# Side-chain changes in a minibinder against a pyridoxamine 5'-phosphate oxidase family protein

The target was a pyridoxamine 5'-phosphate oxidase family protein from Actinomycetota, possibly a single domain of it. Its site consisted mainly of strands and loops, faced by a 91-residue minibinder.

Target sequence: MATWRDFENEAPELAAAVKRRFQQHESHVLATLRADGAPRVSGSEVAFHGPDLTFGSMPDARKAHDLQRDGRCAIHAHPAPDGDAKVSGTAVELTDPAAREAAGADPADDSHAFRLDLTDAVLTSVDQEQELLIVELWRPGHGVHVTKRH

Starting binder: SEEREQEMVERILSGEYAATLESVAAETREEIAEARRRGDPITRELIRKIAREPLAYYLEDLFFELGFTDKESTRILQEVLDRFLEEFLAR

Predicted starting complex, target first:
Amino acid sequence: MATWRDFENEAPELAAAVKRRFQQHESHVLATLRADGAPRVSGSEVAFHGPDLTFGSMPDARKAHDLQRDGRCAIHAHPAPDGDAKVSGTAVELTDPAAREAAGADPADDSHAFRLDLTDAVLTSVDQEQELLIVELWRPGHGVHVTKRH
Amino acid sequence: SEEREQEMVERILSGEYAATLESVAAETREEIAEARRRGDPITRELIRKIAREPLAYYLEDLFFELGFTDKESTRILQEVLDRFLEEFLAR
Repeated sequence: MATWRDFENEAPELAAAVKRRFQQHESHVLATLRADGAPRVSGSEVAFHGPDLTFGSMPDARKAHDLQRDGRCAIHAHPAPDGDAKVSGTAVELTDPAAREAAGADPADDSHAFRLDLTDAVLTSVDQEQELLIVELWRPGHGVHVTKRH
Repeated sequence: SEEREQEMVERILSGEYAATLESVAAETREEIAEARRRGDPITRELIRKIAREPLAYYLEDLFFELGFTDKESTRILQEVLDRFLEEFLAR
């Protein structure tokens, strides 16, 4: 598992493209695991603070309880017709006041703050000139794998 | 926006969600009774924490569907919760 900074260091162009997708829209789709292992989808905003991709939750939201029980999750950037971006990994709750503040959490509320420890990132894009679908996959220590399809 | 958040608070408290707030009150009473059986001190802070969970449960999907961010949802939830508790504790 890796930090966002590790991703940037290993695959700077892909990380920039993925970050750009997340920054183009405020709300994204978060996938978490219910207690019985069934999926849940929720809205989420992401932020980039220091070395980390971070996100939050209102207090006692079901998605926050899911992540406290089992941090495995994925975040899909707001869908777009010209491609998609997705990150996956393990959410780690930030409970230390300094860590919460560094992640942009308001110290005056009981909201949850998480960082994502990444297992992979995927960028899907379209080469309109050649009508190709391009899929780029990054995994820590494995570099970037590119697949092109008609 | 602050206007959208305040409108949502007023809408939740105005009676449109009366059945939801009654469900929160009933669940809160149940959890207080259980806490009392465990010997926990029953304080305002504990009651607030108990009520927040069912309130968040019933409102989470609404906030998601209406496109509120987590920060906006946190502020709306906290205001609704504080106003709910004033009425709940007054009885």

Binder helices 3 and 4 lay against target Gly56 to Lys63, with Ser42, Gly43, Glu45 and Asp110 also contributing to the site. All structures were computed, and each effect described reflects a model's assessment of the interface rather than a measurement. Each trial modified the baseline, the best design so far, and changes were carried forward only where stated.

## Trial 1: E53S and T74Y

The E53S/T74Y variant probably bound far less strongly, according to the prediction. Binder Glu53 (helix 3) had touched target Asp60, and Thr74 (helix 4) had met target Met58, Pro59 and Asp109. The variant could not be placed reliably, leaving the cause unresolved.

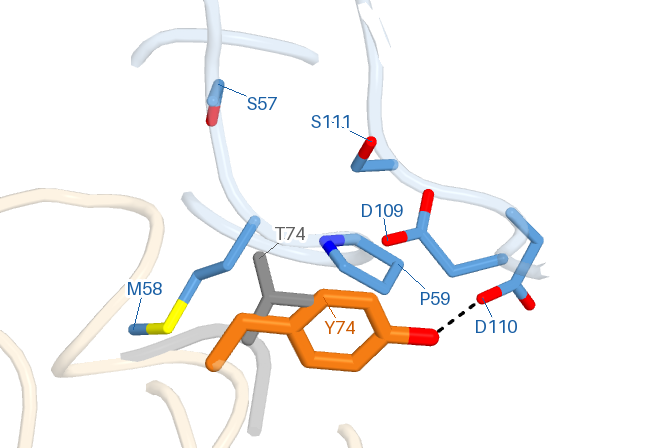
T74Y near target Met58, Pro59 and Asp109, with the old side chain gray, the new one orange and target residues blue. In every panel, a dashed line is a polar contact in that particular model; some don't hold up in repeat predictions, and the text doesn't count them.

## Trial 2: K49I and E53W

Predicted binding by the K49I/E53W variant trailed that of the baseline. In helix 3, Lys49 had grazed target Asp60, whereas Ile49 made no lasting contact. Trp53 removed a like-charge pairing and rested against target Asp60 and His65, so the contacts did not explain the decline.

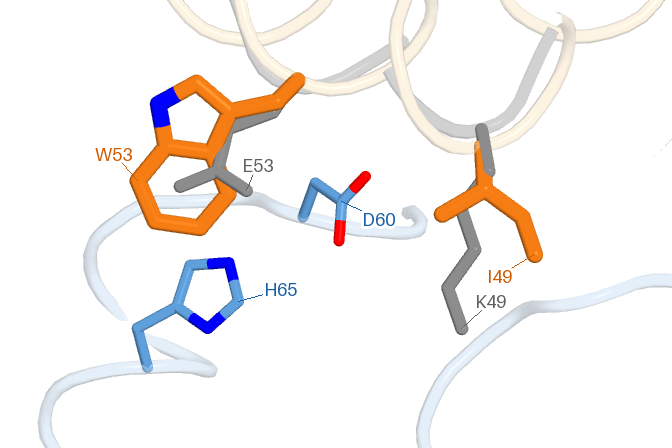
E53W and K49I with target Asp60 and His65.

## Trial 3: R52Q, F64W and D70S

In mutant R52Q/F64W/D70S, modelled target binding was preserved. In helix 3, Gln52 traded salt bridges with target Asp60 and Asp110 for a hydrogen bond to Asp60, while Trp64 reached target Val41. In helix 4, Ser70 hydrogen-bonded to target Glu45 but lacked the aspartate's salt bridge to target Lys63. Gains and losses may have cancelled.

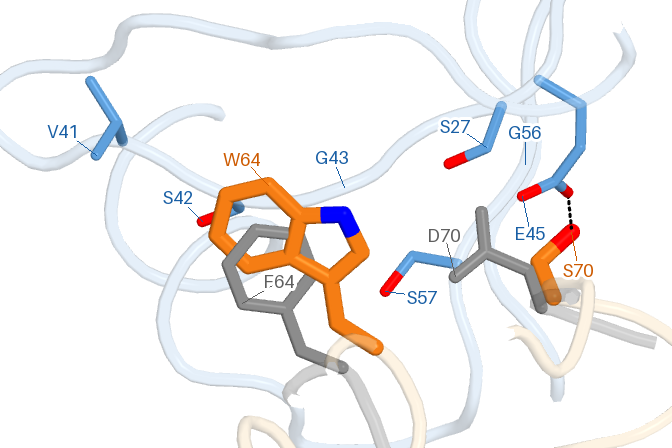
D70S and F64W with target Val41, Ser42, Gly43 and Glu45.

## Trial 4: E53S, D70N and L77W

Built from the baseline, the E53S/D70N/L77W variant was the weaker predicted binder. Ser53 hydrogen-bonded to target Asp60, Asn70 bonded to the backbone of target Gly56, and Trp77 (helix 4) added target Pro59 to its Met58 contact. However, binder Arg52 lost target Pro59, and binder Glu60 lost target Met58 and the Lys63 backbone, which may have outweighed the additions.

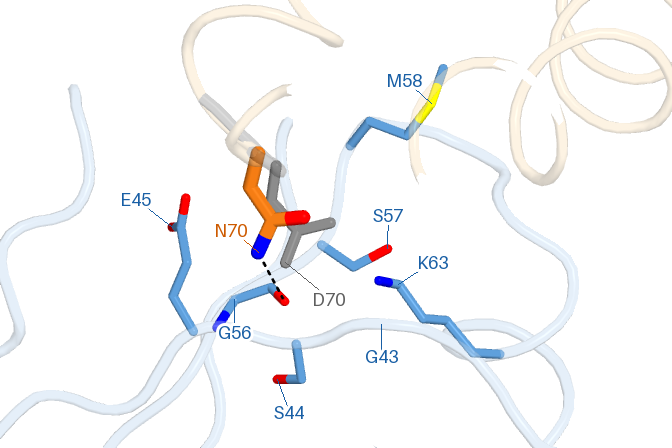
D70N with target Glu45, Gly56, Ser57 and Lys63.

## Trial 5: F64W and D70N

The F64W/D70N variant was predicted to bind more strongly and became the baseline. The larger Trp64 ring kept target Ser42 and Gly43 and added Val41. Asn70 removed a negative charge beside target Glu45 and hydrogen-bonded to target Lys63 and the Gly56 backbone. Binder Glu53 also gained target His65. Broader packing and reduced repulsion were both plausible causes, but neither change was tested alone.

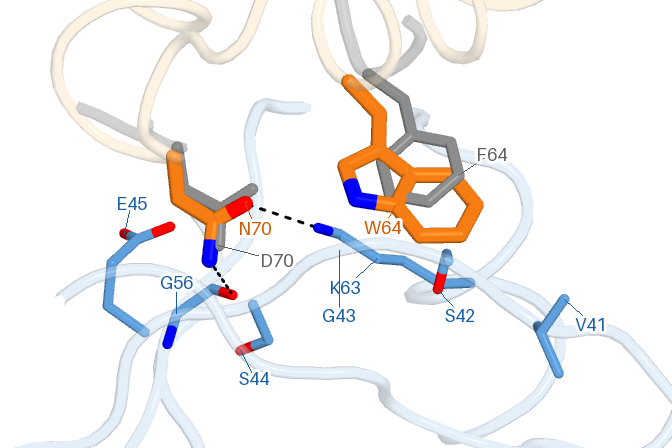
D70N and F64W with target Val41, Glu45, Gly56 and Lys63.

## Trial 6: E53S and S73F

Computed binding by the E53S/S73F variant fell far behind that of the baseline. Glu53 had hydrogen-bonded to target His65, and Ser73 (helix 4) had touched target Met58. Phenylalanine may have crowded that spot, but no dependable complex emerged to show it.

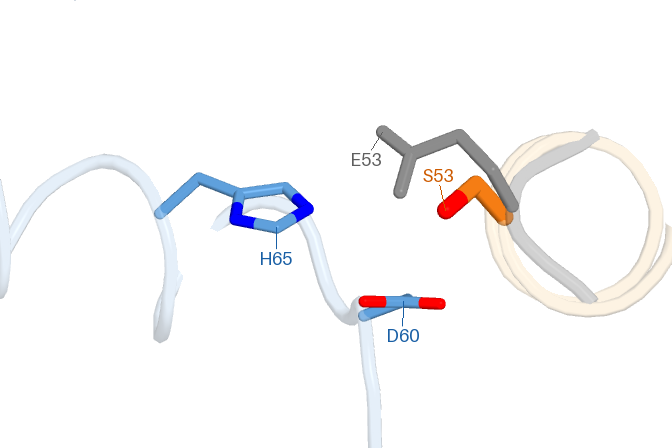
E53S, laid onto the earlier design's pose, with target Asp60 and His65.

## Trial 7: N70G

In mutant N70G, predicted target binding was greatly diminished, and the binder's placement was uncertain. Glycine removed the side chain that had met target Glu45, Gly56, Ser57 and Lys63, and its flexibility may also have loosened helix 4.

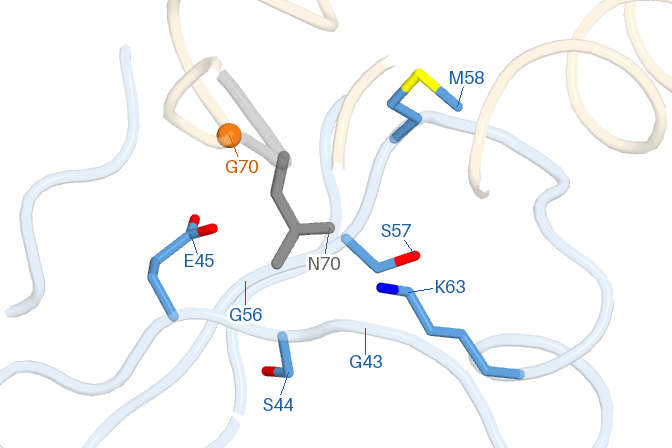
N70G with target Glu45, Gly56, Ser57 and Lys63.

## Trial 8: R52H, D61K and N70L

The R52H/D61K/N70L variant was by far a weaker predicted binder than the baseline, with no reliable docking. The changes removed the Arg52 salt bridges and the Asn70 amide. They also reversed the charge of Asp61 (helix 3), which had paired with target Arg62. Any of these could have contributed.

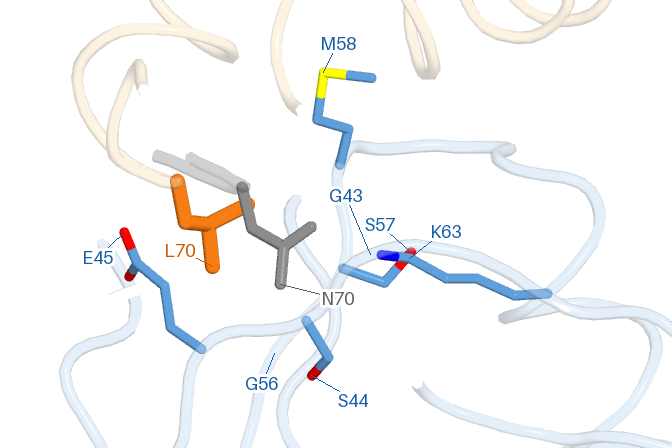
N70L with target Glu45, Gly56, Met58 and Lys63.

## Trial 9: N70L

The N70L variant was expected to bind far less strongly. Leu70 kept the backbone hydrogen bond to target Glu45 and touched target Gly56, Ser57, Met58 and Gly104. This packing apparently did not repay the loss of hydrogen bonds to target Gly56 and Lys63. Binder Ala56 also lost contact with target Asp60.

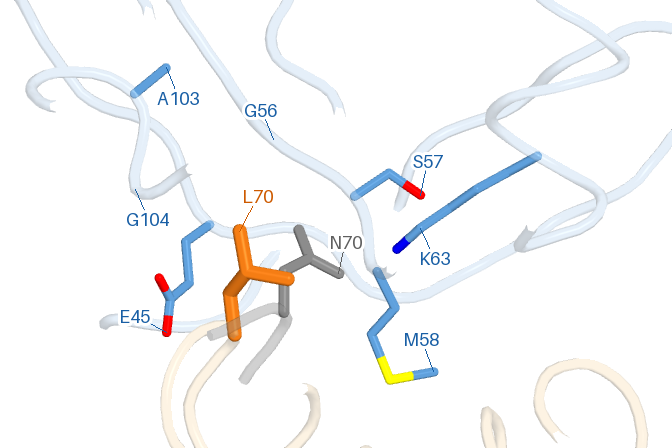
N70L with target Gly56, Ser57, Met58 and Gly104.

## Trial 10: R52Y, D61Y and Q78N

Modelled binding by the R52Y/D61Y/Q78N variant trailed that of the baseline by a wide margin, and its orientation was unresolved. Gln78 (helix 4) had only brushed the target, whereas Arg52 and Asp61 had formed salt bridges. Losing those seemed the likelier cause, although it was not isolated.

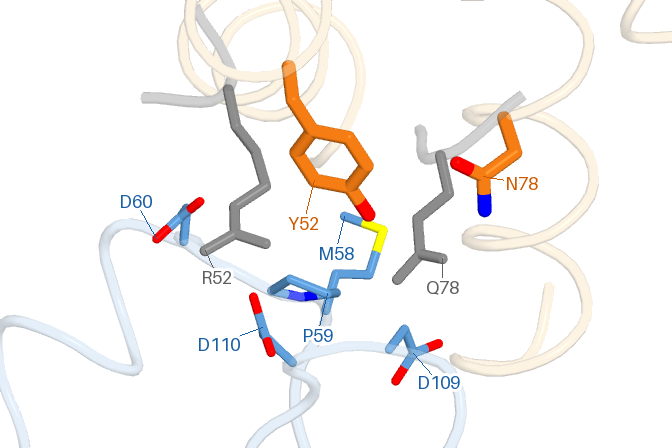
R52Y and Q78N with target Pro59, Asp60 and Asp110.

## Trial 11: Y57A

In mutant Y57A, predicted target binding was enhanced, and the change joined the baseline. Like tyrosine, Ala57 (helix 3) lay against target Arg62 and made a backbone hydrogen bond to it. The unchanged contacts did not explain the gain, though alanine's strong helix preference may have helped.

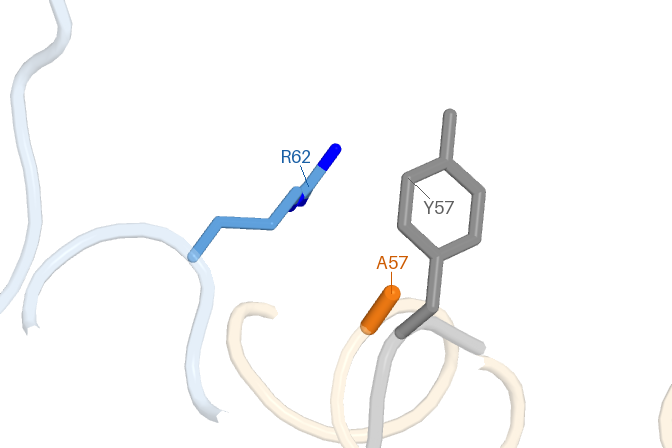
Y57A with target Arg62.

## Trial 12: R52I and E60D

Derived from the new baseline, the R52I/E60D variant was much the weaker modelled binder. Ile52 formed no salt bridges and scarcely reached the target. Shortening binder Glu60 (helix 3) moved its salt bridge from target Arg62 to Lys63 and removed its hydrogen bonds to their backbones. Binder Asp61 also lost target Arg62. A new bridge from binder Arg48 to target Asp110 apparently did not compensate.

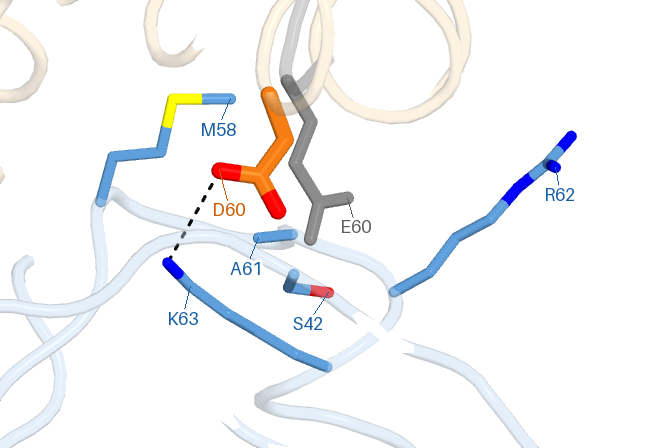
E60D with target Met58, Ala61, Arg62 and Lys63.

## Trial 13: R52Q, E53K and S73A

The R52Q/E53K/S73A variant was predicted to bind about as strongly as the baseline. Gln52 stayed against target Pro59 and hydrogen-bonded to target Asp60 and Asp110, plausibly standing in for the salt bridges. Lys53 and Ala73 retained contact with target Asp60 and Met58, respectively.

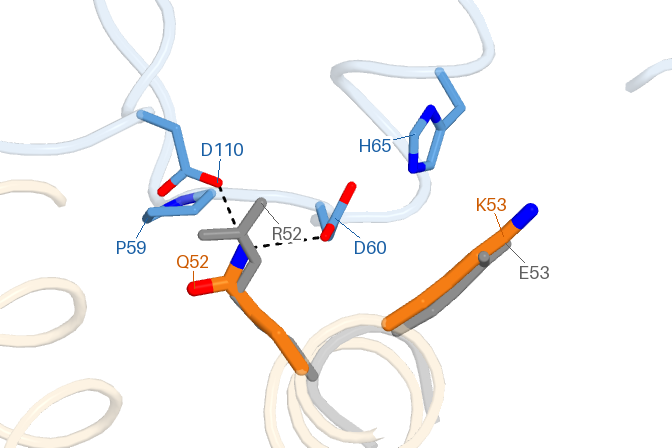
R52Q and E53K with target Pro59, Asp60, His65 and Asp110.

## Trial 14: R52N

Predicted binding by the R52N variant fell far short of the baseline's. Asn52 hydrogen-bonded to target Asp60 and the Pro59 backbone, but lost the arginine's packing and salt bridges. Because the longer glutamine had been tolerated in combinations, reach and packing against target Pro59 may have mattered more than charge.

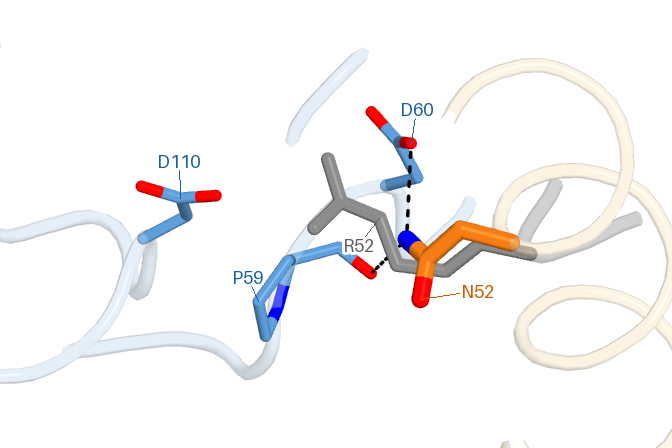
R52N with target Pro59, Asp60 and Asp110.

## Trial 15: T69E

In mutant T69E, computed target binding was sharply diminished. Thr69, in the loop between helices 3 and 4, had rested against target Glu26 and Glu45. Glu69 put a negative charge beside both, which suggested repulsion, and binder Asn70 lost its packing against target Gly56.

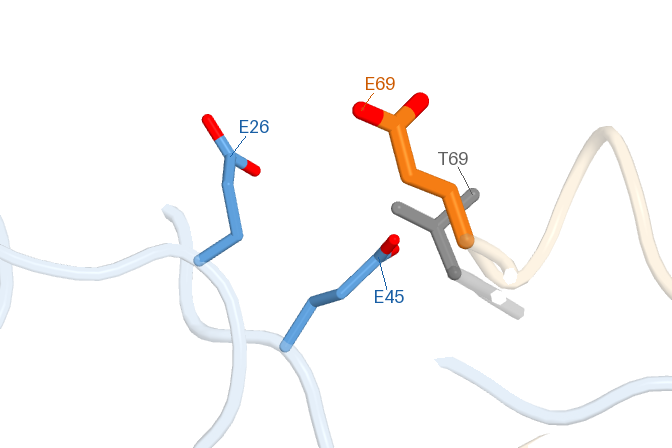
T69E with target Glu26 and Glu45.

## Trial 16: A57R and L77F

The A57R/L77F variant was a far weaker predicted binder than the baseline. Arg57 lost the backbone hydrogen bond to target Arg62 and brought a positive charge toward it. Phe77 spread from target Met58 onto Pro59, as Trp77 had, and binder Gln78 gained a hydrogen bond to target Asp110. Either repulsion or excess bulk could have been responsible.

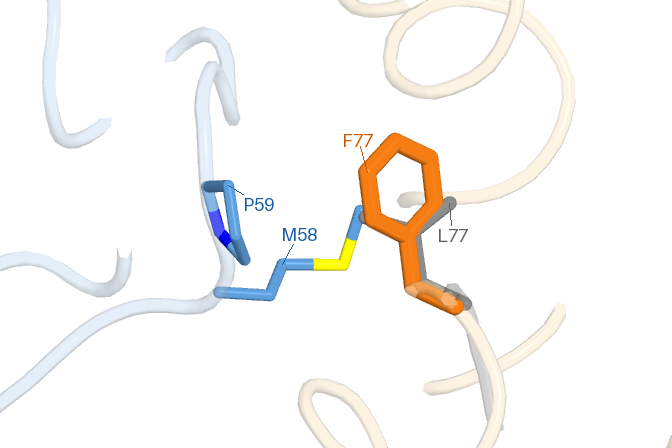
L77F with target Met58 and Pro59.

## Trial 17: E53V, N70W and Q78M

The E53V/N70W/Q78M variant was predicted to bind more strongly and became the baseline. Val53 touched target Asp60 without carrying a like charge, and Met78 only skimmed target Pro59. Trp70 kept the backbone bond to target Glu45 and extended its packing beyond target Gly56 and Ser57 to Gly104, Ala105 and Ser111. Binder Lys71 also reached target Gly104. The indole's wider coverage may have supplied what leucine could not, but its contribution was not isolated.

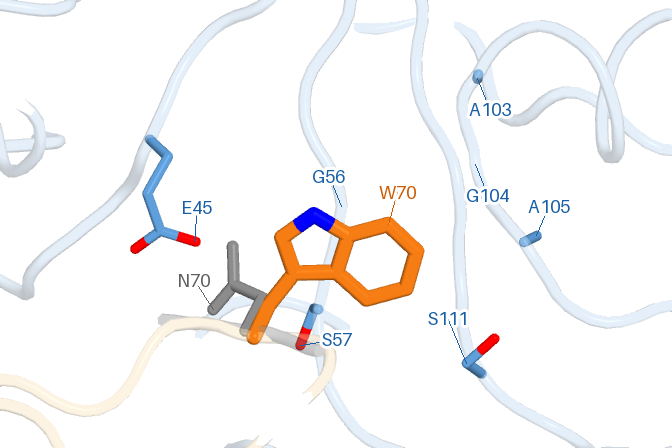
N70W with target Gly56, Ser57, Gly104, Ala105 and Ser111.

## The resulting design

The best design came from trial 17 and carried E53V, Y57A, F64W, D70W and Q78M relative to the start. Its predicted binding far surpassed the starting binder's, and its interface was modelled with confidence.

Final binder: SEEREQEMVERILSGEYAATLESVAAETREEIAEARRRGDPITRELIRKIARVPLAAYLEDLFWELGFTWKESTRILMEVLDRFLEEFLAR

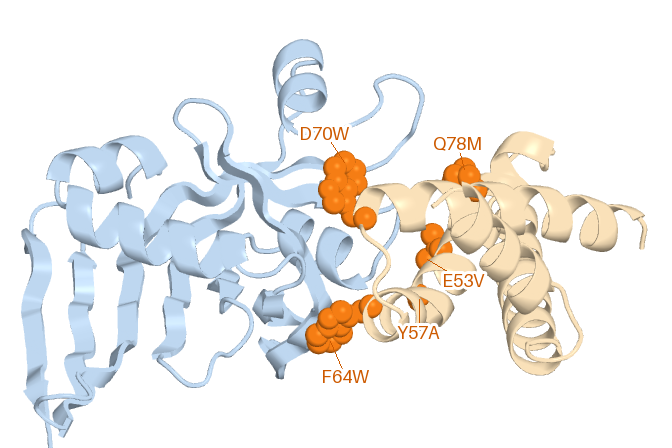
The final complex, with the target pale blue, the binder pale orange and side chains that differ from the start as orange spheres.

## What this target wants from a binder

The predictions favored a binder that surrounded target Met58 with Phe63, Ser73, Thr74 and Leu77 and met the neighbouring charged residues with long polar side chains. Position 52 suited arginine, or glutamine in combinations, against target Pro59, Asp60 and Asp110. Binder Glu60 reached the backbone of target Arg62 and Lys63, while alanine was preferred to tyrosine at position 57. Favored combinations placed tryptophan at 64, over target Val41 to Gly43, and either a hydrogen-bonding asparagine or a broadly packing tryptophan at 70.

As single changes, the predictions disfavored asparagine at 52, glycine or leucine at 70, and glutamate at 69 beside the target's acidic residues. Aromatic residues at 73, 74 or 77, a shorter acid at 60 and replacements of binder Asp61 appeared only in variants with weaker predicted binding, but always alongside other changes, so the case for avoiding them was less certain.